Minibinder variants against a gamma-glutamylcyclotransferase AIG2-like protein

The target is a gamma-glutamylcyclotransferase AIG2-like domain-containing protein from unclassified Euryarchaeota, or possibly one domain of it. Its site is a largely helical surface of nonpolar side chains with polar and charged neighbours, met by helices 2 and 3 of a 78-residue minibinder. All structures and binding effects here are computed predictions, not experimental measurements.

Target sequence: MPTTKDGLQKMLEFFLYGMMRASDALGNTPLFLRSIEEEGLRKFMGVNMPRFHATDDAVQACRAYTAEVDAEGLFDGSDTSFRGTDDALVGEIGSDCIYRRVCTLRHDEGLPVHCIRAFALEEMLRIRLDEEYDWKLERFGVPCRISFRKGAWK

Starting binder: MEKVTEEDAEALINRSKAKYPPKSEDAIKLYKLLLPATLVLGDVVQKHGIDITKEEFLKKVQEEFNMAIKMFMEEEEN

This is the structural model for those sequences.
Amino acid sequence: MPTTKDGLQKMLEFFLYGMMRASDALGNTPLFLRSIEEEGLRKFMGVNMPRFHATDDAVQACRAYTAEVDAEGLFDGSDTSFRGTDDALVGEIGSDCIYRRVCTLRHDEGLPVHCIRAFALEEMLRIRLDEEYDWKLERFGVPCRISFRKGAWK
Amino acid sequence: MEKVTEEDAEALINRSKAKYPPKSEDAIKLYKLLLPATLVLGDVVQKHGIDITKEEFLKKVQEEFNMAIKMFMEEEEN
Repeated sequence: MPTTKDGLQKMLEFFLYGMMRASDALGNTPLFLRSIEEEGLRKFMGVNMPRFHATDDAVQACRAYTAEVDAEGLFDGSDTSFRGTDDALVGEIGSDCIYRRVCTLRHDEGLPVHCIRAFALEEMLRIRLDEEYDWKLERFGVPCRISFRKGAWK
Repeated sequence: MEKVTEEDAEALINRSKAKYPPKSEDAIKLYKLLLPATLVLGDVVQKHGIDITKEEFLKKVQEEFNMAIKMFMEEEEN
């Protein structure tokens, strides 16, 4: 029998759900999530993760980042894949995502699903490759599909 | 917006606790995280110049945190 989800995971899920609902009420959830990632990921990666000898290849950077997070035990990286197309980087994220519950709650309520992993990848690409990408959730499903396109200047 | 203080966040959390008293260690931990979350949200509003008063900010955050807490507690009861 699978073990029950521990209370820490459930607490984290509803903490994130509450934060996102508050951000919605304040009028701009993407801004809040991006701001949190900019502060958190920049500091954490700058201090705690050595820079990849990343290629100039965004697909390889996303794969390497995902493998690092998987090695820390946060989620199963084999359930996440990336590929390039002529004009985009495409990621597929399986249902074992640690944020799946939060996203499902939002989807079922008719709210936009703001992929937290996409915001982290966007910031990682800025840090590692000095490249600006705009991401879009193409599908919330099994798997979730996200795309990253080189993007908007200010 | 006027700065959101630690005292503001504590009052917000205490009002939520009065309405939804925690009945588990996990509920207590959730409240402990929502206090600094209030401060982080306030800092983002201030940094980006979002047009809202502190009173309106605290009211909106209170309402949404209460909803999340209510849903969490309903899940604990199955």

Each trial makes a mutation in the incumbent, the best binder so far, which is initially the starting design.

Is any binding penalty predicted from p.Ala68Leu? None, and no bonus either. On binder helix 3, alanine only grazes target Phe14, Tyr17 and Gly18, while leucine rests against Phe14 and Gly18. Among other shifts, binder Phe65 loses target Gly18 and Met19, so gains and losses may cancel. The starting design stays.

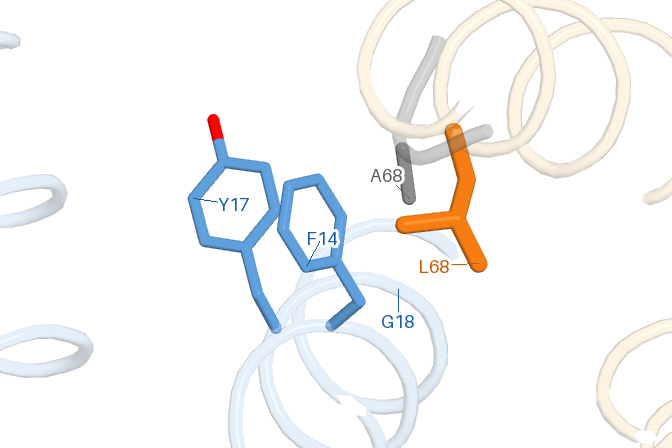
The p.Ala68Leu mutation, with the old side chain gray, the new one orange, and target Phe14, Tyr17 and Gly18 blue. Here and below, any dashes link polar atoms that lie close in one sampled model; the text counts only contacts that most of the models share.

True or false: p.Glu64Trp is predicted to bind less tightly than the incumbent? True, far less tightly. The helix 3 glutamate lies against target Arg21, Ala22 and Ala25, forming a salt bridge with the arginine. The variant cannot be placed reliably, perhaps because tryptophan is too bulky here.

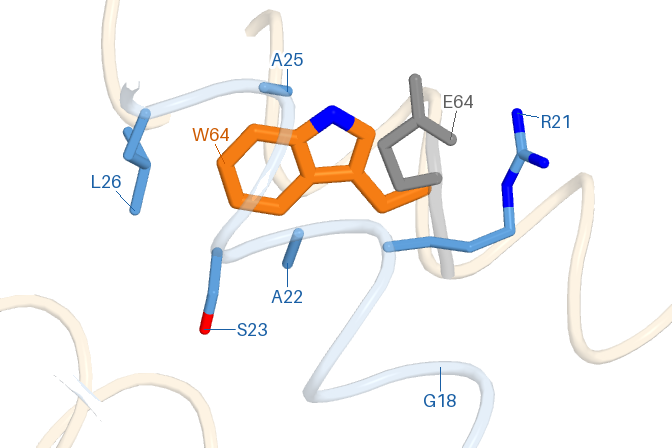
The p.Glu64Trp variant laid onto the earlier pose, near target Arg21, Ala22 and Ala25.

Can you tell whether p.Glu76Asp is expected to bind less or more avidly than the incumbent? Much less avidly. This helix 3 glutamate has no steady target contact, yet shortening it leaves no dependable bound arrangement. The contacts do not explain this.

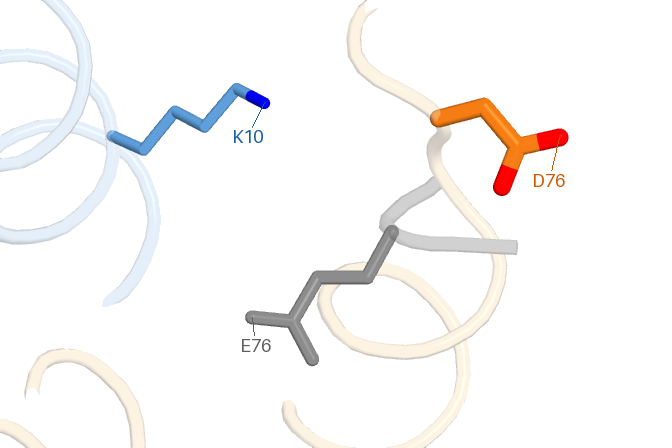
The p.Glu76Asp mutation, shown with target Lys10.

Would p.Phe72Leu make a stronger or weaker candidate for binding? Far weaker, by prediction. The helix 3 phenylalanine nestles against target Lys10, Met11 and Phe14, whereas the leucine variant's placement is uncertain. Leucine is also nonpolar, so the ring's size and flat shape probably matter.

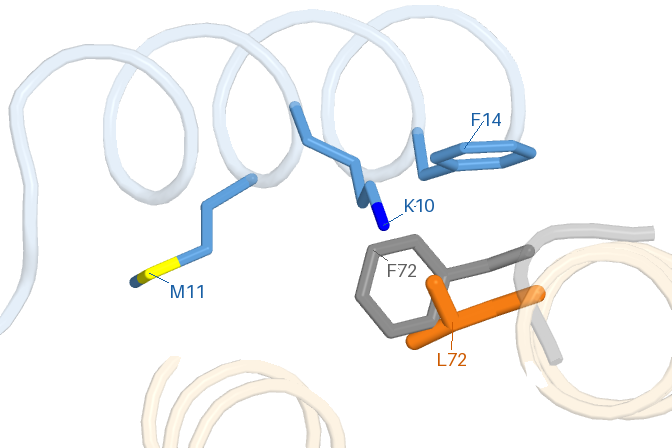
The p.Phe72Leu mutation beside target Lys10, Met11 and Phe14.

Does p.His48Leu carry a computed binding penalty? Yes, a large one. The helix 2 histidine touches target Leu31 and hydrogen-bonds to target Ser35. A leucine side chain cannot make that bond, which may be why no convincing complex emerges.

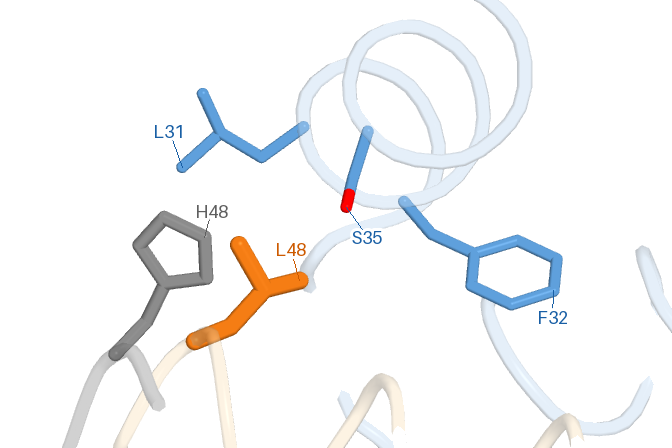
The p.His48Leu mutation beside target Leu31, Phe32 and Ser35.

True or false: p.Leu33Val loosens predicted binding? True, and greatly. Leucine extends from binder helix 2 to target Met11 and Phe15; with valine, the binder finds no clear position. Valine is shorter and less suited to helices, and either property could contribute.

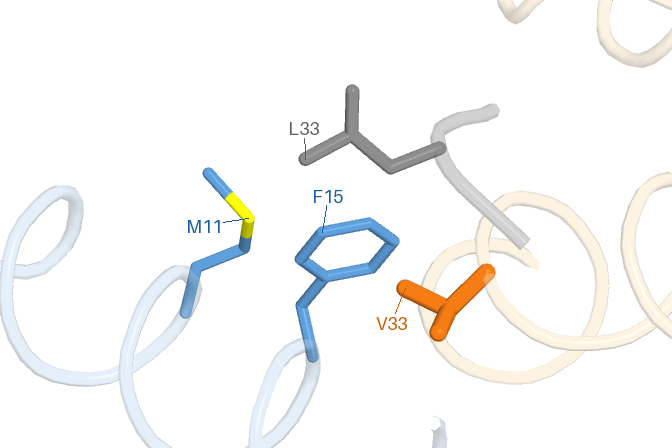
The p.Leu33Val variant laid onto the earlier pose, near target Met11 and Phe15.

Would you expect p.Phe72Val to bind less or more avidly than the incumbent? Far less avidly, as modelled. Like leucine here, valine yields no trustworthy complex. Both results suggest that smaller aliphatic groups cannot replace the ring against target Lys10, Met11 and Phe14.

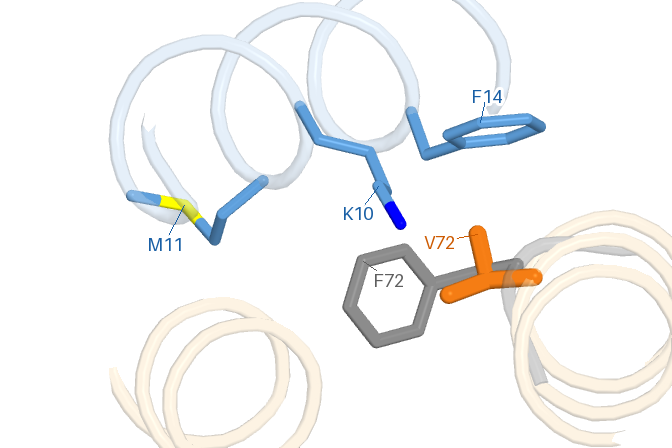
The p.Phe72Val variant laid onto the earlier pose, near target Lys10, Met11 and Phe14.

Is p.Phe65Asp a stronger or weaker binding candidate? Much weaker, the prediction says. The helix 3 phenylalanine covers target Gly18, Met19 and Ala22, where small residues leave room for a ring. Aspartate leaves the binding geometry unresolved, plausibly because burying a charge on this nonpolar patch is costly.

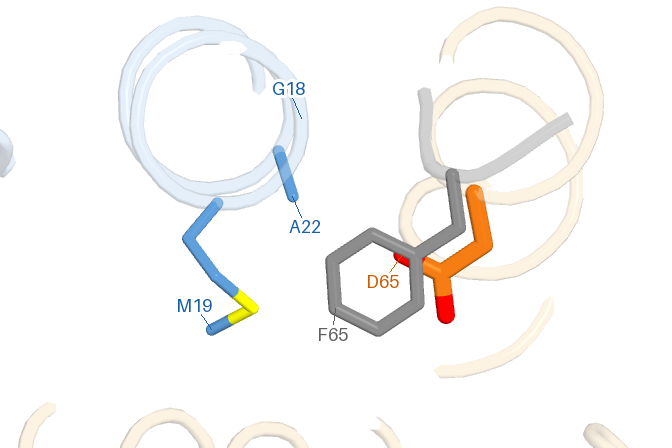
The p.Phe65Asp mutation beside target Gly18, Met19 and Ala22.

Any predicted binding penalty from p.Leu41Lys? Yes, a heavy one. The helix 2 leucine sits among target Met19, Leu26 and Phe32. The variant has no reliable placement, and these oily neighbours probably cannot compensate for stripping water from lysine's charge.

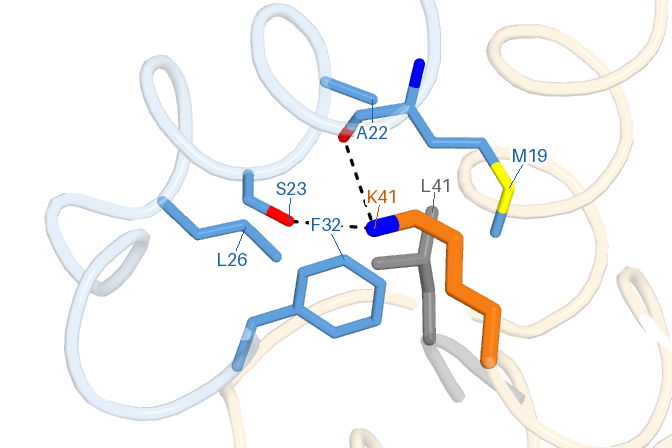
The p.Leu41Lys mutation beside target Met19, Leu26 and Phe32.

True or false: p.Glu64Gln is computed to bind less tightly than the incumbent? False; predicted binding is tighter. Glutamine gives up the salt bridge but still meets target Arg21, Ala22 and Ala25. Binder Leu41 gains target Ser23, and binder Met67 gains target Tyr17. Taken with tryptophan's result, this suggests that fit matters more than charge here. This variant becomes the incumbent.

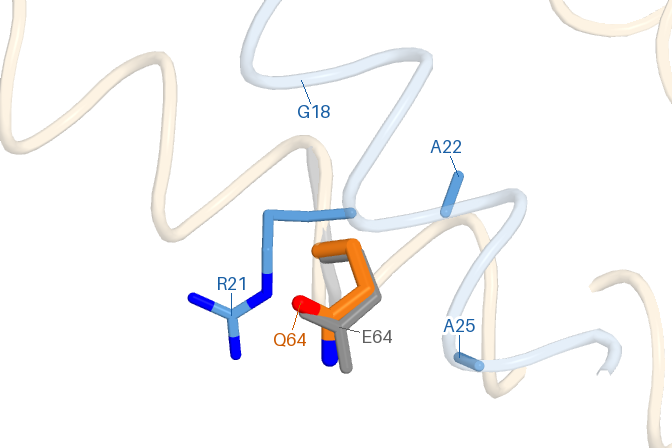
The p.Glu64Gln mutation beside target Arg21, Ala22 and Ala25.

Can you say whether p.Met71Leu binds less or more avidly in the model? Less avidly. Both side chains reach target Phe14 and Tyr17 from helix 3, so the contacts alone give no explanation. Flexible methionine may simply settle against the rings better than branched leucine.

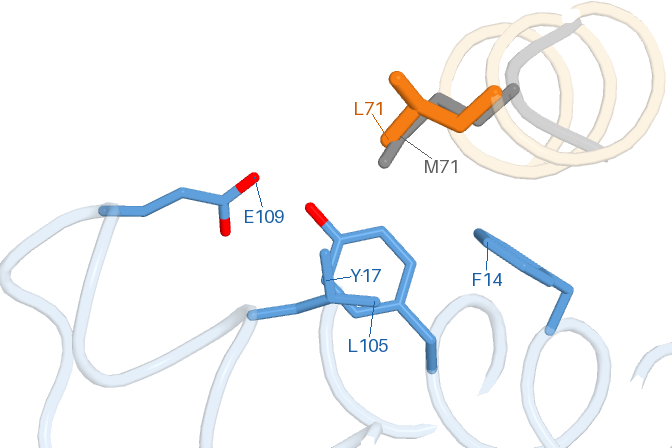
The p.Met71Leu mutation with target Phe14, Tyr17, Leu105 and Glu109.

Would p.Glu75Gly give a stronger or weaker binder? A far weaker one is predicted. The helix 3 glutamate leans on target Phe14 and forms a salt bridge with target Arg101. Glycine has no side chain for either role and may loosen the helix, which could account for the variant's uncertain placement.

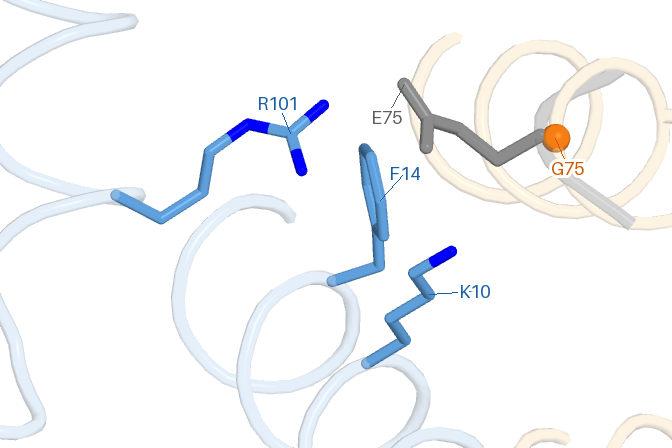
The p.Glu75Gly variant laid onto the earlier pose, near target Lys10, Phe14 and Arg101.

Is there a modelled binding penalty for p.Leu30Val? Yes, a severe one. This helix 2 leucine shares target Met11 and Phe15 with binder Leu33, and again valine gives no well-defined complex. Both positions appear to need leucine's reach or its preference for helices.

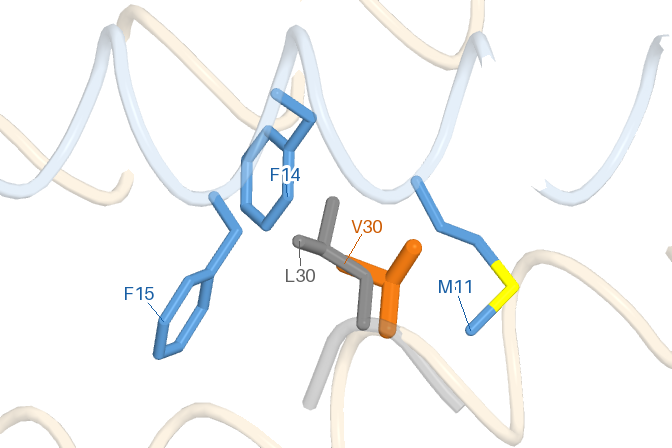
The p.Leu30Val mutation beside target Met11, Phe14 and Phe15.

True or false: p.Asp26Leu should bind less tightly than the incumbent? False; it is predicted to bind more tightly. The helix 2 aspartate meets only target Gly7, whereas leucine spans target Thr3, Gly7 and Leu8. Elsewhere, binder Ile50 gains target Phe32 and binder Leu41 loses target Ser23. Leucine probably extends the nonpolar interface toward the target's amino terminus. It joins Gln64 in the incumbent.

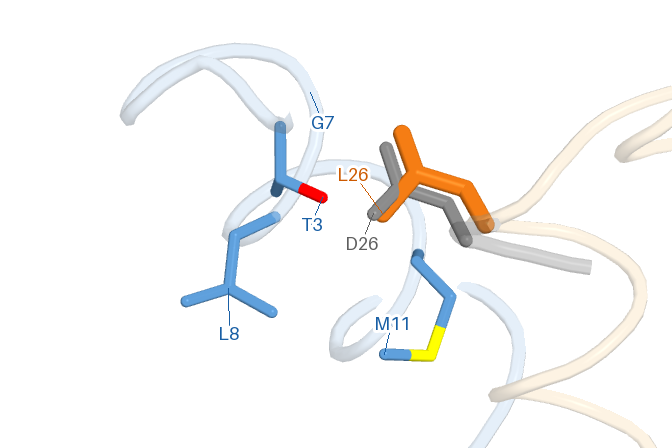
The p.Asp26Leu mutation beside target Thr3, Gly7, Leu8 and Met11.

May I ask whether p.Val45Arg is predicted to bind less or more avidly? Much less avidly. Valine on helix 2 touches target Phe32, but arginine finds no lasting partner, and binder Ile50, in the following loop, also loses that ring. A long, charged side chain seems a poor cover for this nonpolar spot.

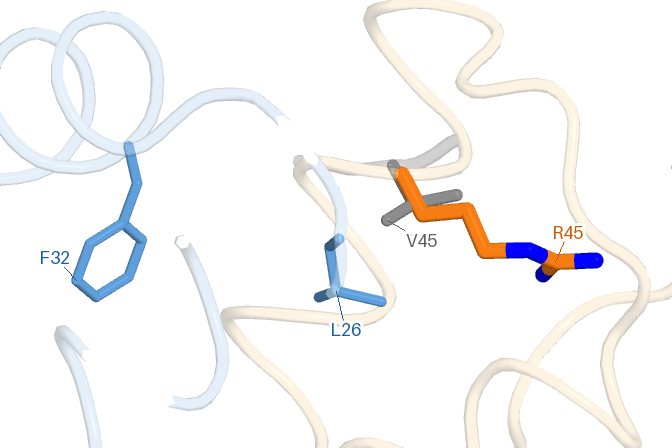
The p.Val45Arg mutation with target Leu26 and Phe32.

Would p.Met71Asn be a stronger or weaker candidate? Far weaker in computed binding. Asparagine keeps target Phe14 but loses Tyr17. Binder Ile50, Gln64 and Met67 lose target Phe32, Ala25 and Arg21, respectively, although binder Lys47 gains a salt bridge to target Glu38. Alongside leucine's milder setback, this suggests that both length and nonpolar character count here.

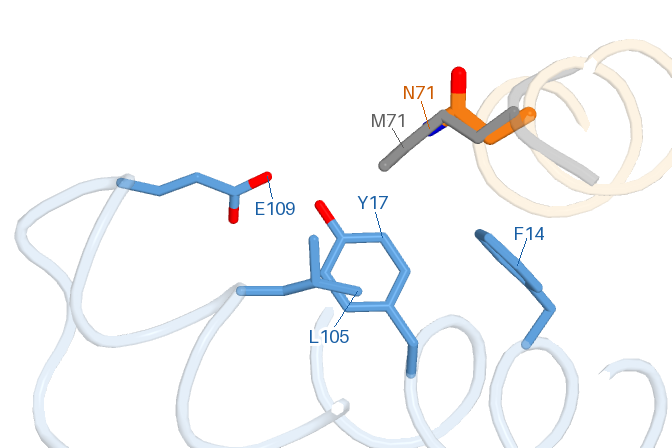
The p.Met71Asn mutation with target Phe14, Tyr17, Leu105 and Glu109.

Any binding penalty from p.Lys29Leu? None; the prediction is a bonus. The helix 2 lysine only brushes target Thr3 and Met11, while leucine settles onto Met11, probably enlarging the nonpolar cluster around it. Binder Lys47 gains a salt bridge to target Glu38, binder Ile50 trades target Phe32 for Asn28, and binder Leu41 loses target Met19. The mutation is kept.

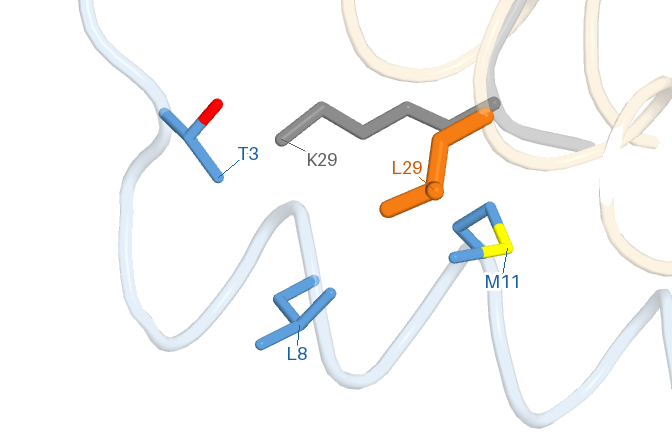
The p.Lys29Leu mutation beside target Thr3, Leu8 and Met11.

The best design overall is p.Asp26Leu/p.Lys29Leu/p.Glu64Gln. It is predicted to bind far better than the start, and its interface is modelled with confidence.

Final binder: MEKVTEEDAEALINRSKAKYPPKSELAILLYKLLLPATLVLGDVVQKHGIDITKEEFLKKVQEQFNMAIKMFMEEEEN

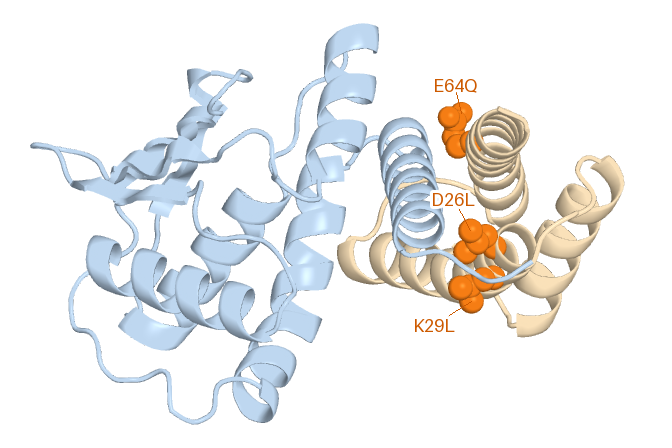
The final complex, with the target pale blue, the binder pale orange, and side chains that differ from the start as orange spheres.

The predictions favor a long nonpolar face on binder helix 2. Leucines at binder positions 26, 29, 30 and 33 surround target Met11, with the last two also reaching target Phe15. Farther along, they favor nonpolar residues at binder positions 41 and 45, near target Phe32, and binder His48 as a hydrogen-bond partner for target Ser35.

On binder helix 3, the predictions favor phenylalanines at 65 and 72, flexible methionine at 71, neutral glutamine at 64, and glutamate at 75 to pair with target Arg101. Binder Glu76 is preferred to aspartate for unclear reasons. They argue against putting charges on the nonpolar patches, shrinking the interface leucines or phenylalanines, adding great bulk at binder position 64, and removing the polar partners of target Ser35 and Arg101.